Biochemist: What catches my eye on CheW, a bacterial chemotaxis protein, is a lone lysine. The surface around it is mostly greasy strand residues and acidic side chains, so it stands out as the one positive charge. The target comes from a Bdellovibrionales bacterium, and the binder is a 65-residue minibinder built from helices. Here are both sequences.
Target, CheW: MGNKEKYICFKLGDELFASPLSKVVEIYQLQDLEPIKKGVSIFLGNFNAGALEIPLLDLAKIVGRKNKTTQHEESCIVIFDLSDGPWGALVENLEGIITFDSSDIQGYSEPDSPIYGKAMGVKNTYKLINPEKMVNKIDRLRWSSNKYQTAS
Starting binder: MSKKQLLIALLVVHFKKGIMSDEEAMDFAEWLMETKTNKEIKEIKEDDEAFNKALKEFREWKKQQ

Structural biologist: That lysine is the target's K6, on a strand. Keep in mind that everything I say about structures and outcomes is a model's computed opinion, not a laboratory measurement. In the starting model, the binder's helix 1 does most of the work. Its I8, A9, V12 and F15 cover a greasy patch that includes the target's L21, I27, L94 and I97. Around that patch, the binder's Q5 hydrogen-bonds to the target's E74, its D22 forms a salt bridge with K6, and its K45 forms one with E26.

Biochemist: Take L7→I/I44→M first, on helices 1 and 3. Neither residue touches the target steadily. Should I expect the pair to leave binding intact, or change it?

Structural biologist: Change it, for the better, according to the prediction. The new side chains don't touch the target steadily either. Elsewhere, the binder's D22 gains a hydrogen bond to the target's T99, and its K45 now also packs against E26. Perhaps the swaps adjust the binder's own packing, but the contacts can't show that, or which mutation matters. This candidate becomes the best design so far.

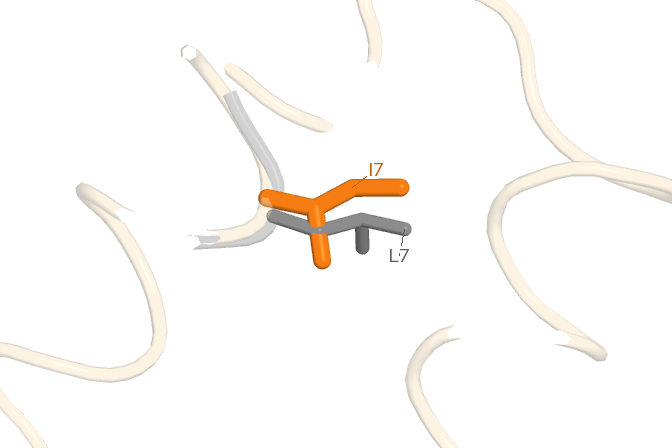
L7→I, with the old side chain in gray and the new one in orange; target residues would be blue, but none is close enough to be drawn. Dashes in these pictures mark polar contacts in a single prediction; the text goes by what most predictions agree on, which may be fewer bonds.

Biochemist: Next is L11→T, on helix 1, where the leucine only grazes the target's I97. If the binder carried it, would its binding get stronger?

Structural biologist: No, the model expects it to weaken. T11 does pack against I97, but the binder's F15 loses its own contact with that residue. Threonine is smaller and more polar than leucine, which may suit this greasy surroundings less well. The best design so far keeps L11.

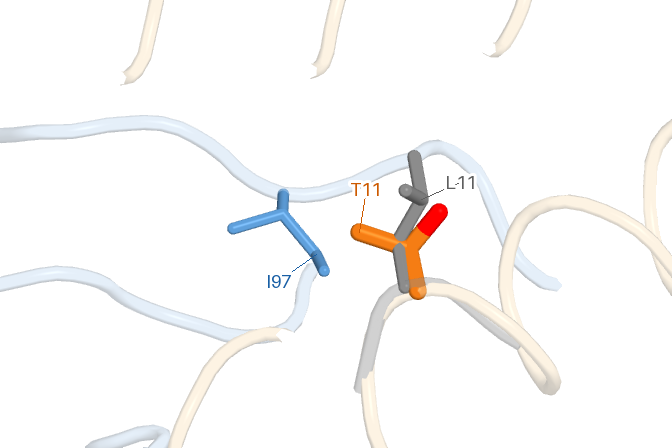
L11→T beside the target's I97.

Biochemist: Then tell me whether L11→V, which keeps the position nonpolar, affects how the binder binds the target.

Structural biologist: It seems to: predicted binding weakens, and by a large margin. V11 still only grazes I97, while F15 again loses its contact there. D22 also loses its hydrogen bond to T99. Since valine is greasy, polarity can't be the whole story; what valine and threonine share is being smaller than leucine, so lost bulk is a reasonable inference. L11 stays.

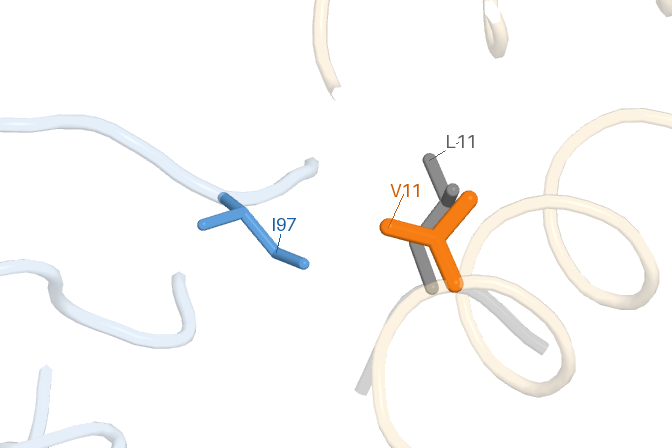
L11→V beside the target's I97.

Biochemist: Near the start of helix 1, Q5 packs on the target's L94 and hydrogen-bonds to N93 and to the backbone of E74 and L94. Should I expect Q5→G to leave binding intact, or change it?

Structural biologist: Leave it about intact, by the model's estimate. Glycine has no side chain to make those hydrogen bonds, and it only brushes L94. In partial exchange, the backbone of the binder's S2 bonds to E74, and its I8 packs on E95. Those gains may offset the loss. The best design so far is unchanged, with Q5 in place.

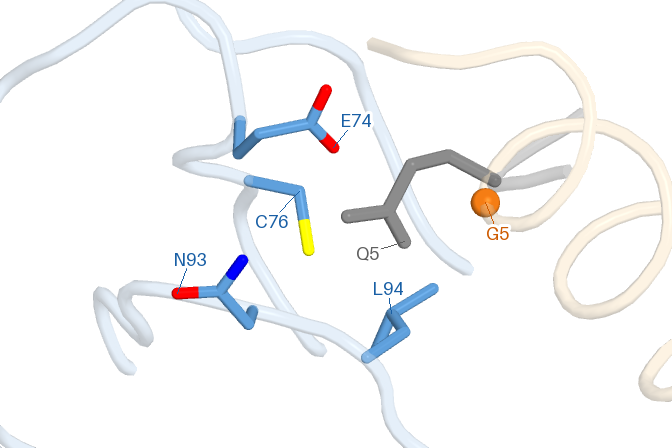
Q5→G near the target's E74, C76, N93 and L94.

Biochemist: Now the charges: K4→Q/D22→N. K4, on helix 1, lies near the target's E95, while D22, on helix 2, pairs with K6 and hydrogen-bonds to T99. If the binder carried both, would its binding get stronger?

Structural biologist: No, it would be much weaker, the model predicts. Neither new side chain is placed with any confidence. Asparagine is neutral, so it can't form a salt bridge with K6, and that is a plausible part of the loss. But K4 gives up its charge as well, and the two mutations aren't separated. Both original residues stay.

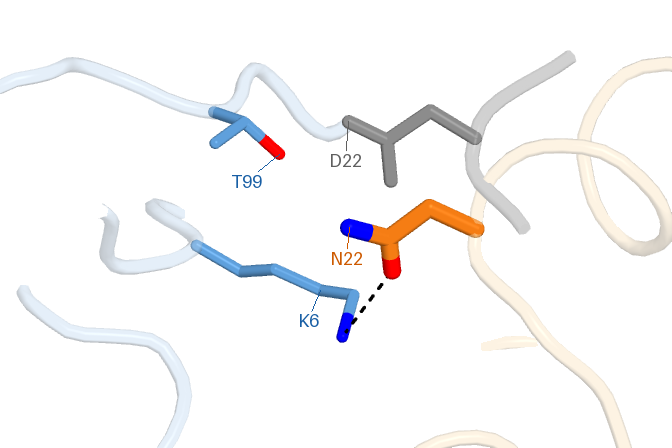
D22→N near the target's K6 and T99.

Biochemist: Tell me whether A9→V affects binding. A9 is on helix 1, against the target's I27.

Structural biologist: It doesn't appear to, in the prediction. V9 still packs on I27. Nearby, the binder's V12 trades its contact with V24 for one with I97, and Q5 loses its hydrogen bond to N93. The site seems to have room for valine's modest extra bulk, though nothing is gained by it. A9 remains in the best design so far.

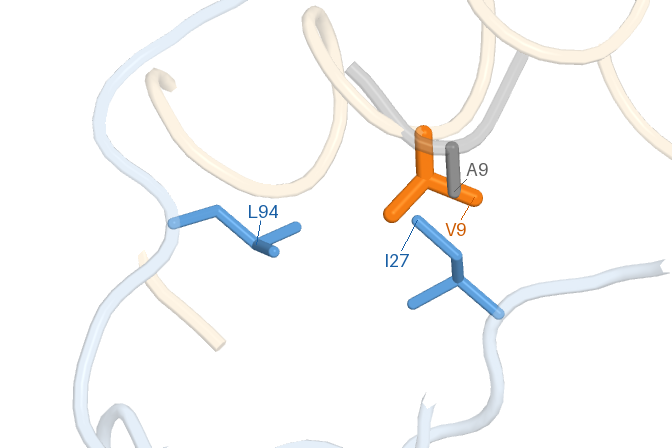
A9→V near the target's I27 and L94.

Biochemist: Consider M1→A/F15→L. M1 packs on the target's Q29 from the loop before helix 1, and F15, further along that helix, covers K6, L21 and I97. Should I expect binding to stay intact, or change?

Structural biologist: Change, for the better, the model says. A1 keeps its contact with Q29, and its backbone now hydrogen-bonds to Q31. L15 keeps I97 but drops K6 and L21, as might be expected of a smaller side chain. S2's backbone also bonds to E74, and the binder's L6 reaches Q29. I can't divide the credit between the two mutations. Both are carried forward in the new best design so far.

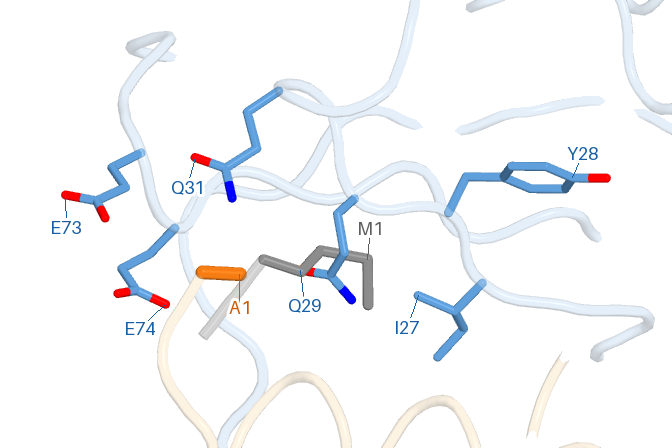
M1→A near the target's I27, Y28, Q29, Q31, E73 and E74.

Biochemist: Both chains have an I8. The binder's is in the middle of the helix 1 contact, packed on the target's L94, G96 and I97. If the binder carried I8→Q, would binding get stronger?

Structural biologist: No, predicted binding becomes far weaker. Q8 still packs on L94, and its side chain hydrogen-bonds to the backbone of G96, but the contact with I97 is gone. My inference is that one new hydrogen bond doesn't repay putting a polar side chain on a greasy patch. The best design so far keeps its isoleucine.

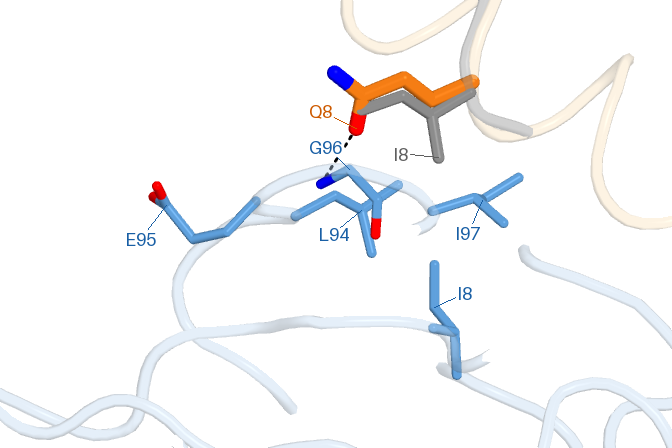
I8→Q near the target's I8, L94, E95, G96 and I97.

Biochemist: Tell me whether I8→N, a shorter polar choice at that position, affects how the binder binds.

Structural biologist: It seems to: binding weakens greatly in the prediction. N8 holds on to L94 alone, losing G96 and I97, and the binder's Q5 loses its hydrogen bond to E74. As with glutamine, a polar amide replaces a greasy side chain, which probably costs more than it returns. I8 stays.

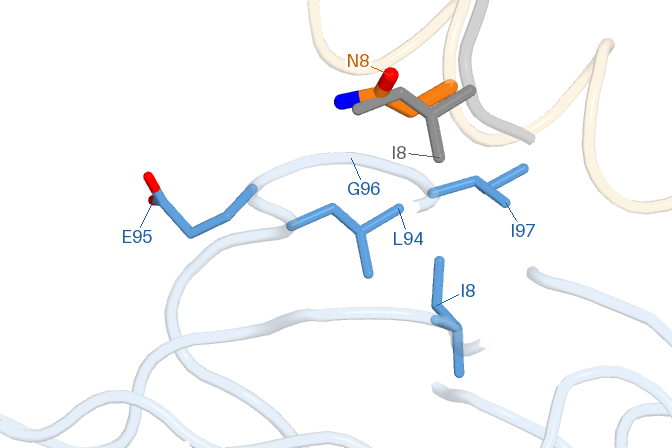
I8→N near the target's I8, L94, E95, G96 and I97.

Biochemist: One turn further along helix 1, V12 packs on the target's L21, V24, I27 and I97. Should I expect V12→A to leave binding intact, or change it?

Structural biologist: Change it, for the better, as modelled. On contacts alone that is surprising: A12 only lightly touches the target's I8, L21, I27 and I97, Q5 loses its hydrogen bond to E74, and the binder's I8 loses I97. A smaller side chain might let the helix settle more comfortably, but the listed contacts don't explain the gain. V12→A joins the best design so far.

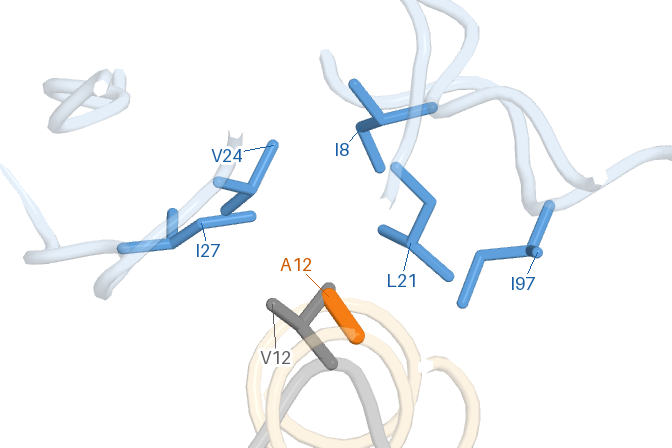
V12→A near the target's I8, L21, V24, I27 and I97.

Biochemist: Back to position 5, with Q5→S/E40→D. Q5 now packs on E74 and L94 and bonds to L94's backbone; E40, on helix 3, has no steady contact with the target. If the binder carried both, would binding get stronger?

Structural biologist: No, it would stay about the same, the model predicts. S5 makes only light contact with Q29, E74, C76 and L94, and D40 touches nothing steadily. The binder's I8 regains I97, which may help to compensate. The best design so far stands.

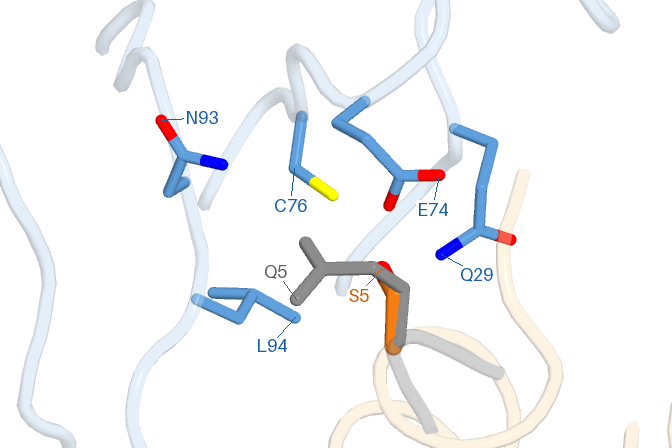
Q5→S, from the pair with E40→D, near the target's Q29, E74, C76, N93 and L94.

Biochemist: Tell me whether I8→L/K45→L affects binding. K45, on helix 3, forms a salt bridge with the target's E26 and hydrogen-bonds to the backbone of I27.

Structural biologist: It seems to: predicted binding weakens. L8 keeps the packing on L94 and G96, whereas L45 has no steady contact with the target. Leucine carries no charge to pair with E26, so losing the salt bridge is a likely contributor. Still, the mutations came together, and I8→L isn't cleared. Both original residues are kept.

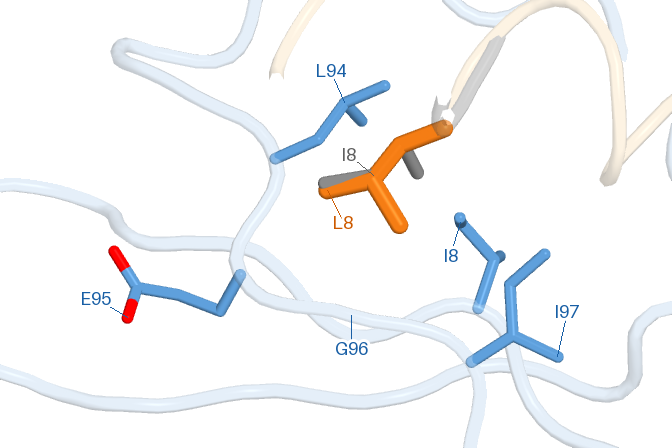
I8→L near the target's I8, L94, E95, G96 and I97.

Biochemist: What about Q5→S by itself? Should I expect it to leave binding intact, or change it?

Structural biologist: Leave it about intact, in the model's view. S5 gives up the contacts with E74 and L94 but hydrogen-bonds to Q29, and the binder's I8 again packs on I97. A small polar side chain seems acceptable here. With no predicted gain, Q5 stays in the best design so far.

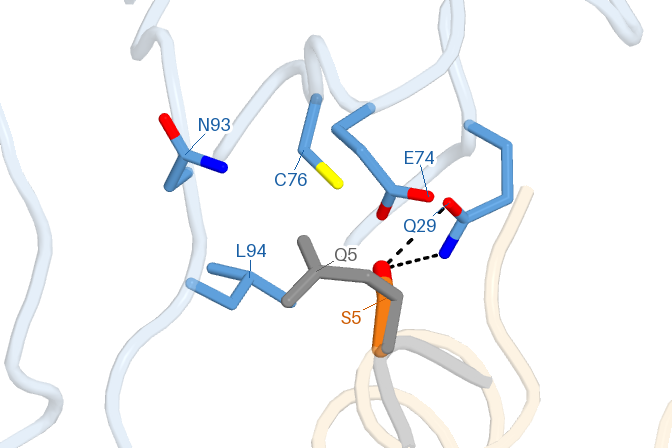
Q5→S alone, near the target's Q29, E74, C76, N93 and L94.

Biochemist: Then L6→Q/V13→N, two greasy helix 1 residues, with L6 on the target's Q29 and V13 on E26. If the binder carried both, would binding get stronger?

Structural biologist: No, it would weaken, by the prediction. Q6 still packs on Q29, and N13 exchanges packing on E26 for a hydrogen bond to it. Contacts are kept at both positions, so they don't explain the drop. Reduced greasiness is one possibility, but neither mutation can be blamed alone. L6 and V13 remain.

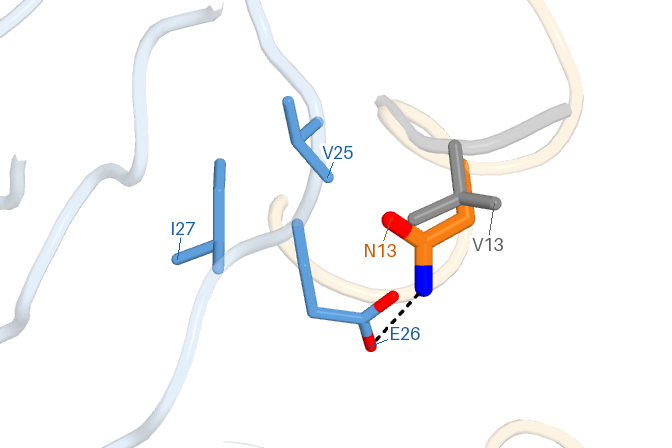
V13→N near the target's V25, E26 and I27.

Biochemist: Tell me whether A25→G/E46→Q affects binding. These are on helices 2 and 3, and neither has a steady contact with the target.

Structural biologist: It doesn't appear to, as far as the model can tell. The replacements have no steady contact either, which fits the flat result. The best design so far is unchanged.

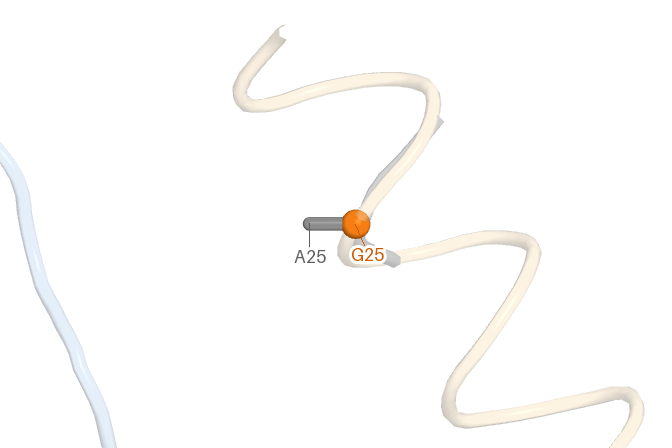
A25→G, with no target residue close enough to be drawn.

Biochemist: Should I expect Q5→S/A50→V to leave binding intact, or change it? A50 is on helix 4, without steady contact with the target.

Structural biologist: Leave it about intact, the prediction says. S5 bonds to Q29 and the binder's I8 packs on I97, just as with the serine alone, and V50 adds no steady contact. Neither mutation is adopted.

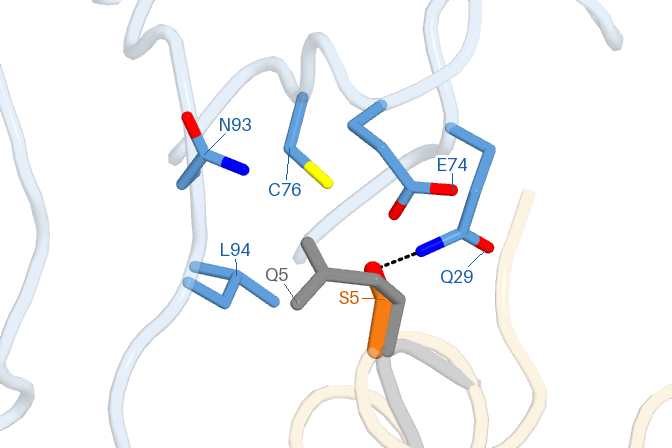
Q5→S, from the pair with A50→V, near the target's Q29, E74, C76, N93 and L94.

Biochemist: M26, on helix 2, has no steady contact with the target either. If the binder carried M26→E, would binding get stronger?

Structural biologist: No, it is expected to stay about the same. E26 of the binder, not to be confused with the target's E26, finds no steady partner, so its new charge has little to act on. M26 stays.

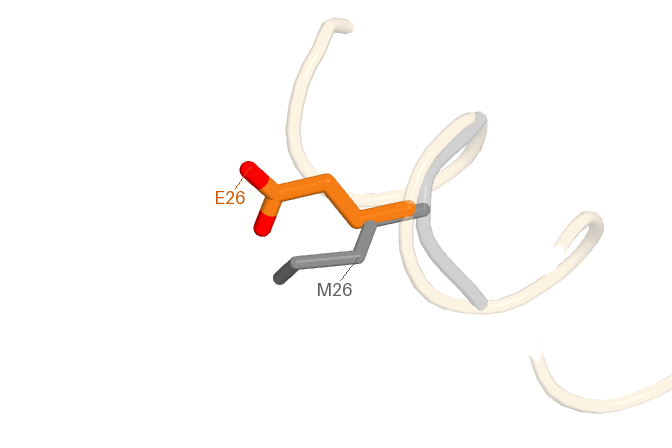
M26→E on the binder, with no target residue close enough to be drawn.

Biochemist: Tell me whether Q64→N, near the end of helix 4, affects how the binder binds.

Structural biologist: It doesn't appear to in the model. Both side chains are polar amides, and neither touches the target steadily. The best design so far keeps Q64.

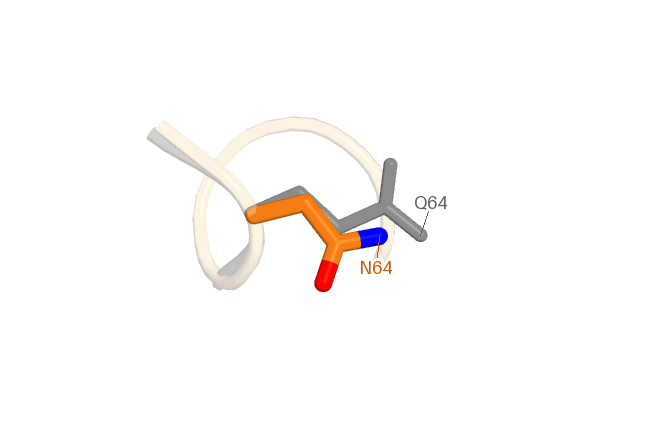
Q64→N, with no target residue close enough to be drawn.

Biochemist: Return to A9, still packed on I27. Should I expect A9→L to leave binding intact, or change it?

Structural biologist: Change it, for the worse, in the prediction. That happens despite added contact: L9 packs on I27, Y28 and L94, and Q5 gains a hydrogen bond to E74 and packing on C76. Leucine is bulkier than the valine that was tolerated earlier, so crowding is a fair guess, though the contacts don't prove it. A9 stays.

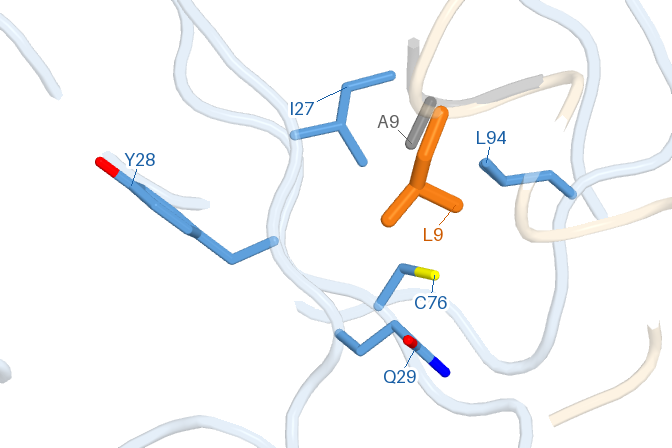
A9→L near the target's I27, Y28, Q29, C76 and L94.

Biochemist: So which design finishes on top?

Structural biologist: The one that took V12→A, which also carries L7→I, I44→M, M1→A and F15→L. It is predicted to bind far better than the starting design.
Final binder: ASKKQLIIALLAVHLKKGIMSDEEAMDFAEWLMETKTNKEIKEMKEDDEAFNKALKEFREWKKQQ

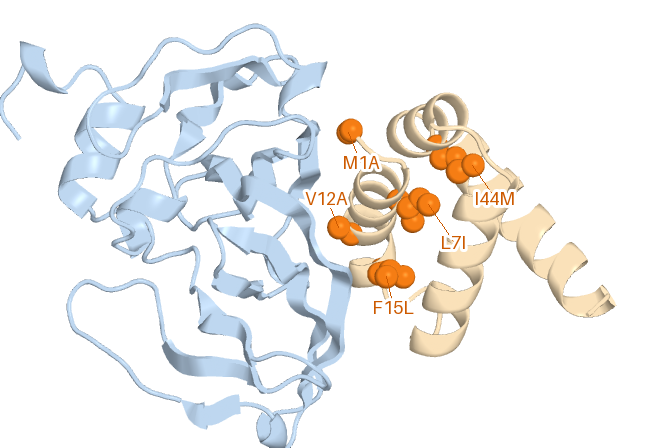
The whole final complex, with the target in pale blue, the binder in pale orange, and the side chains that differ from the start as orange spheres.

Biochemist: What, then, does this target want from a binder?

Structural biologist: The predictions favor a helix with a greasy but carefully sized face. Position 8 is the clearest case: keep isoleucine against L94 and G96, and avoid glutamine or asparagine. Leucine there remains unresolved. Position 11 favors leucine over threonine or valine, even though it barely meets the target. Position 9 wants a small side chain, alanine or valine rather than leucine, and position 12 favors alanine over valine. At 15, leucine works against K6 and I97, but it arrived with M1→A, so its own share is unknown. Keeping L6 and V13 greasy is the cautious choice, since they were only changed together.

Around that face, match charges: an acid at 22 for K6, and a base at 45 for E26. Both lessons are tentative, because each loss came with a second mutation. The final model also pairs K42 with D32 and bonds K16 to V24's backbone, though neither lysine was varied. Position 5 is forgiving: glutamine, serine and glycine come out about equal. The changes tried at 26 and 64, away from the target, made little difference. Above all, don't simply count contacts: A9→L adds them and is predicted to weaken binding, while V12→A thins them and is predicted to improve it.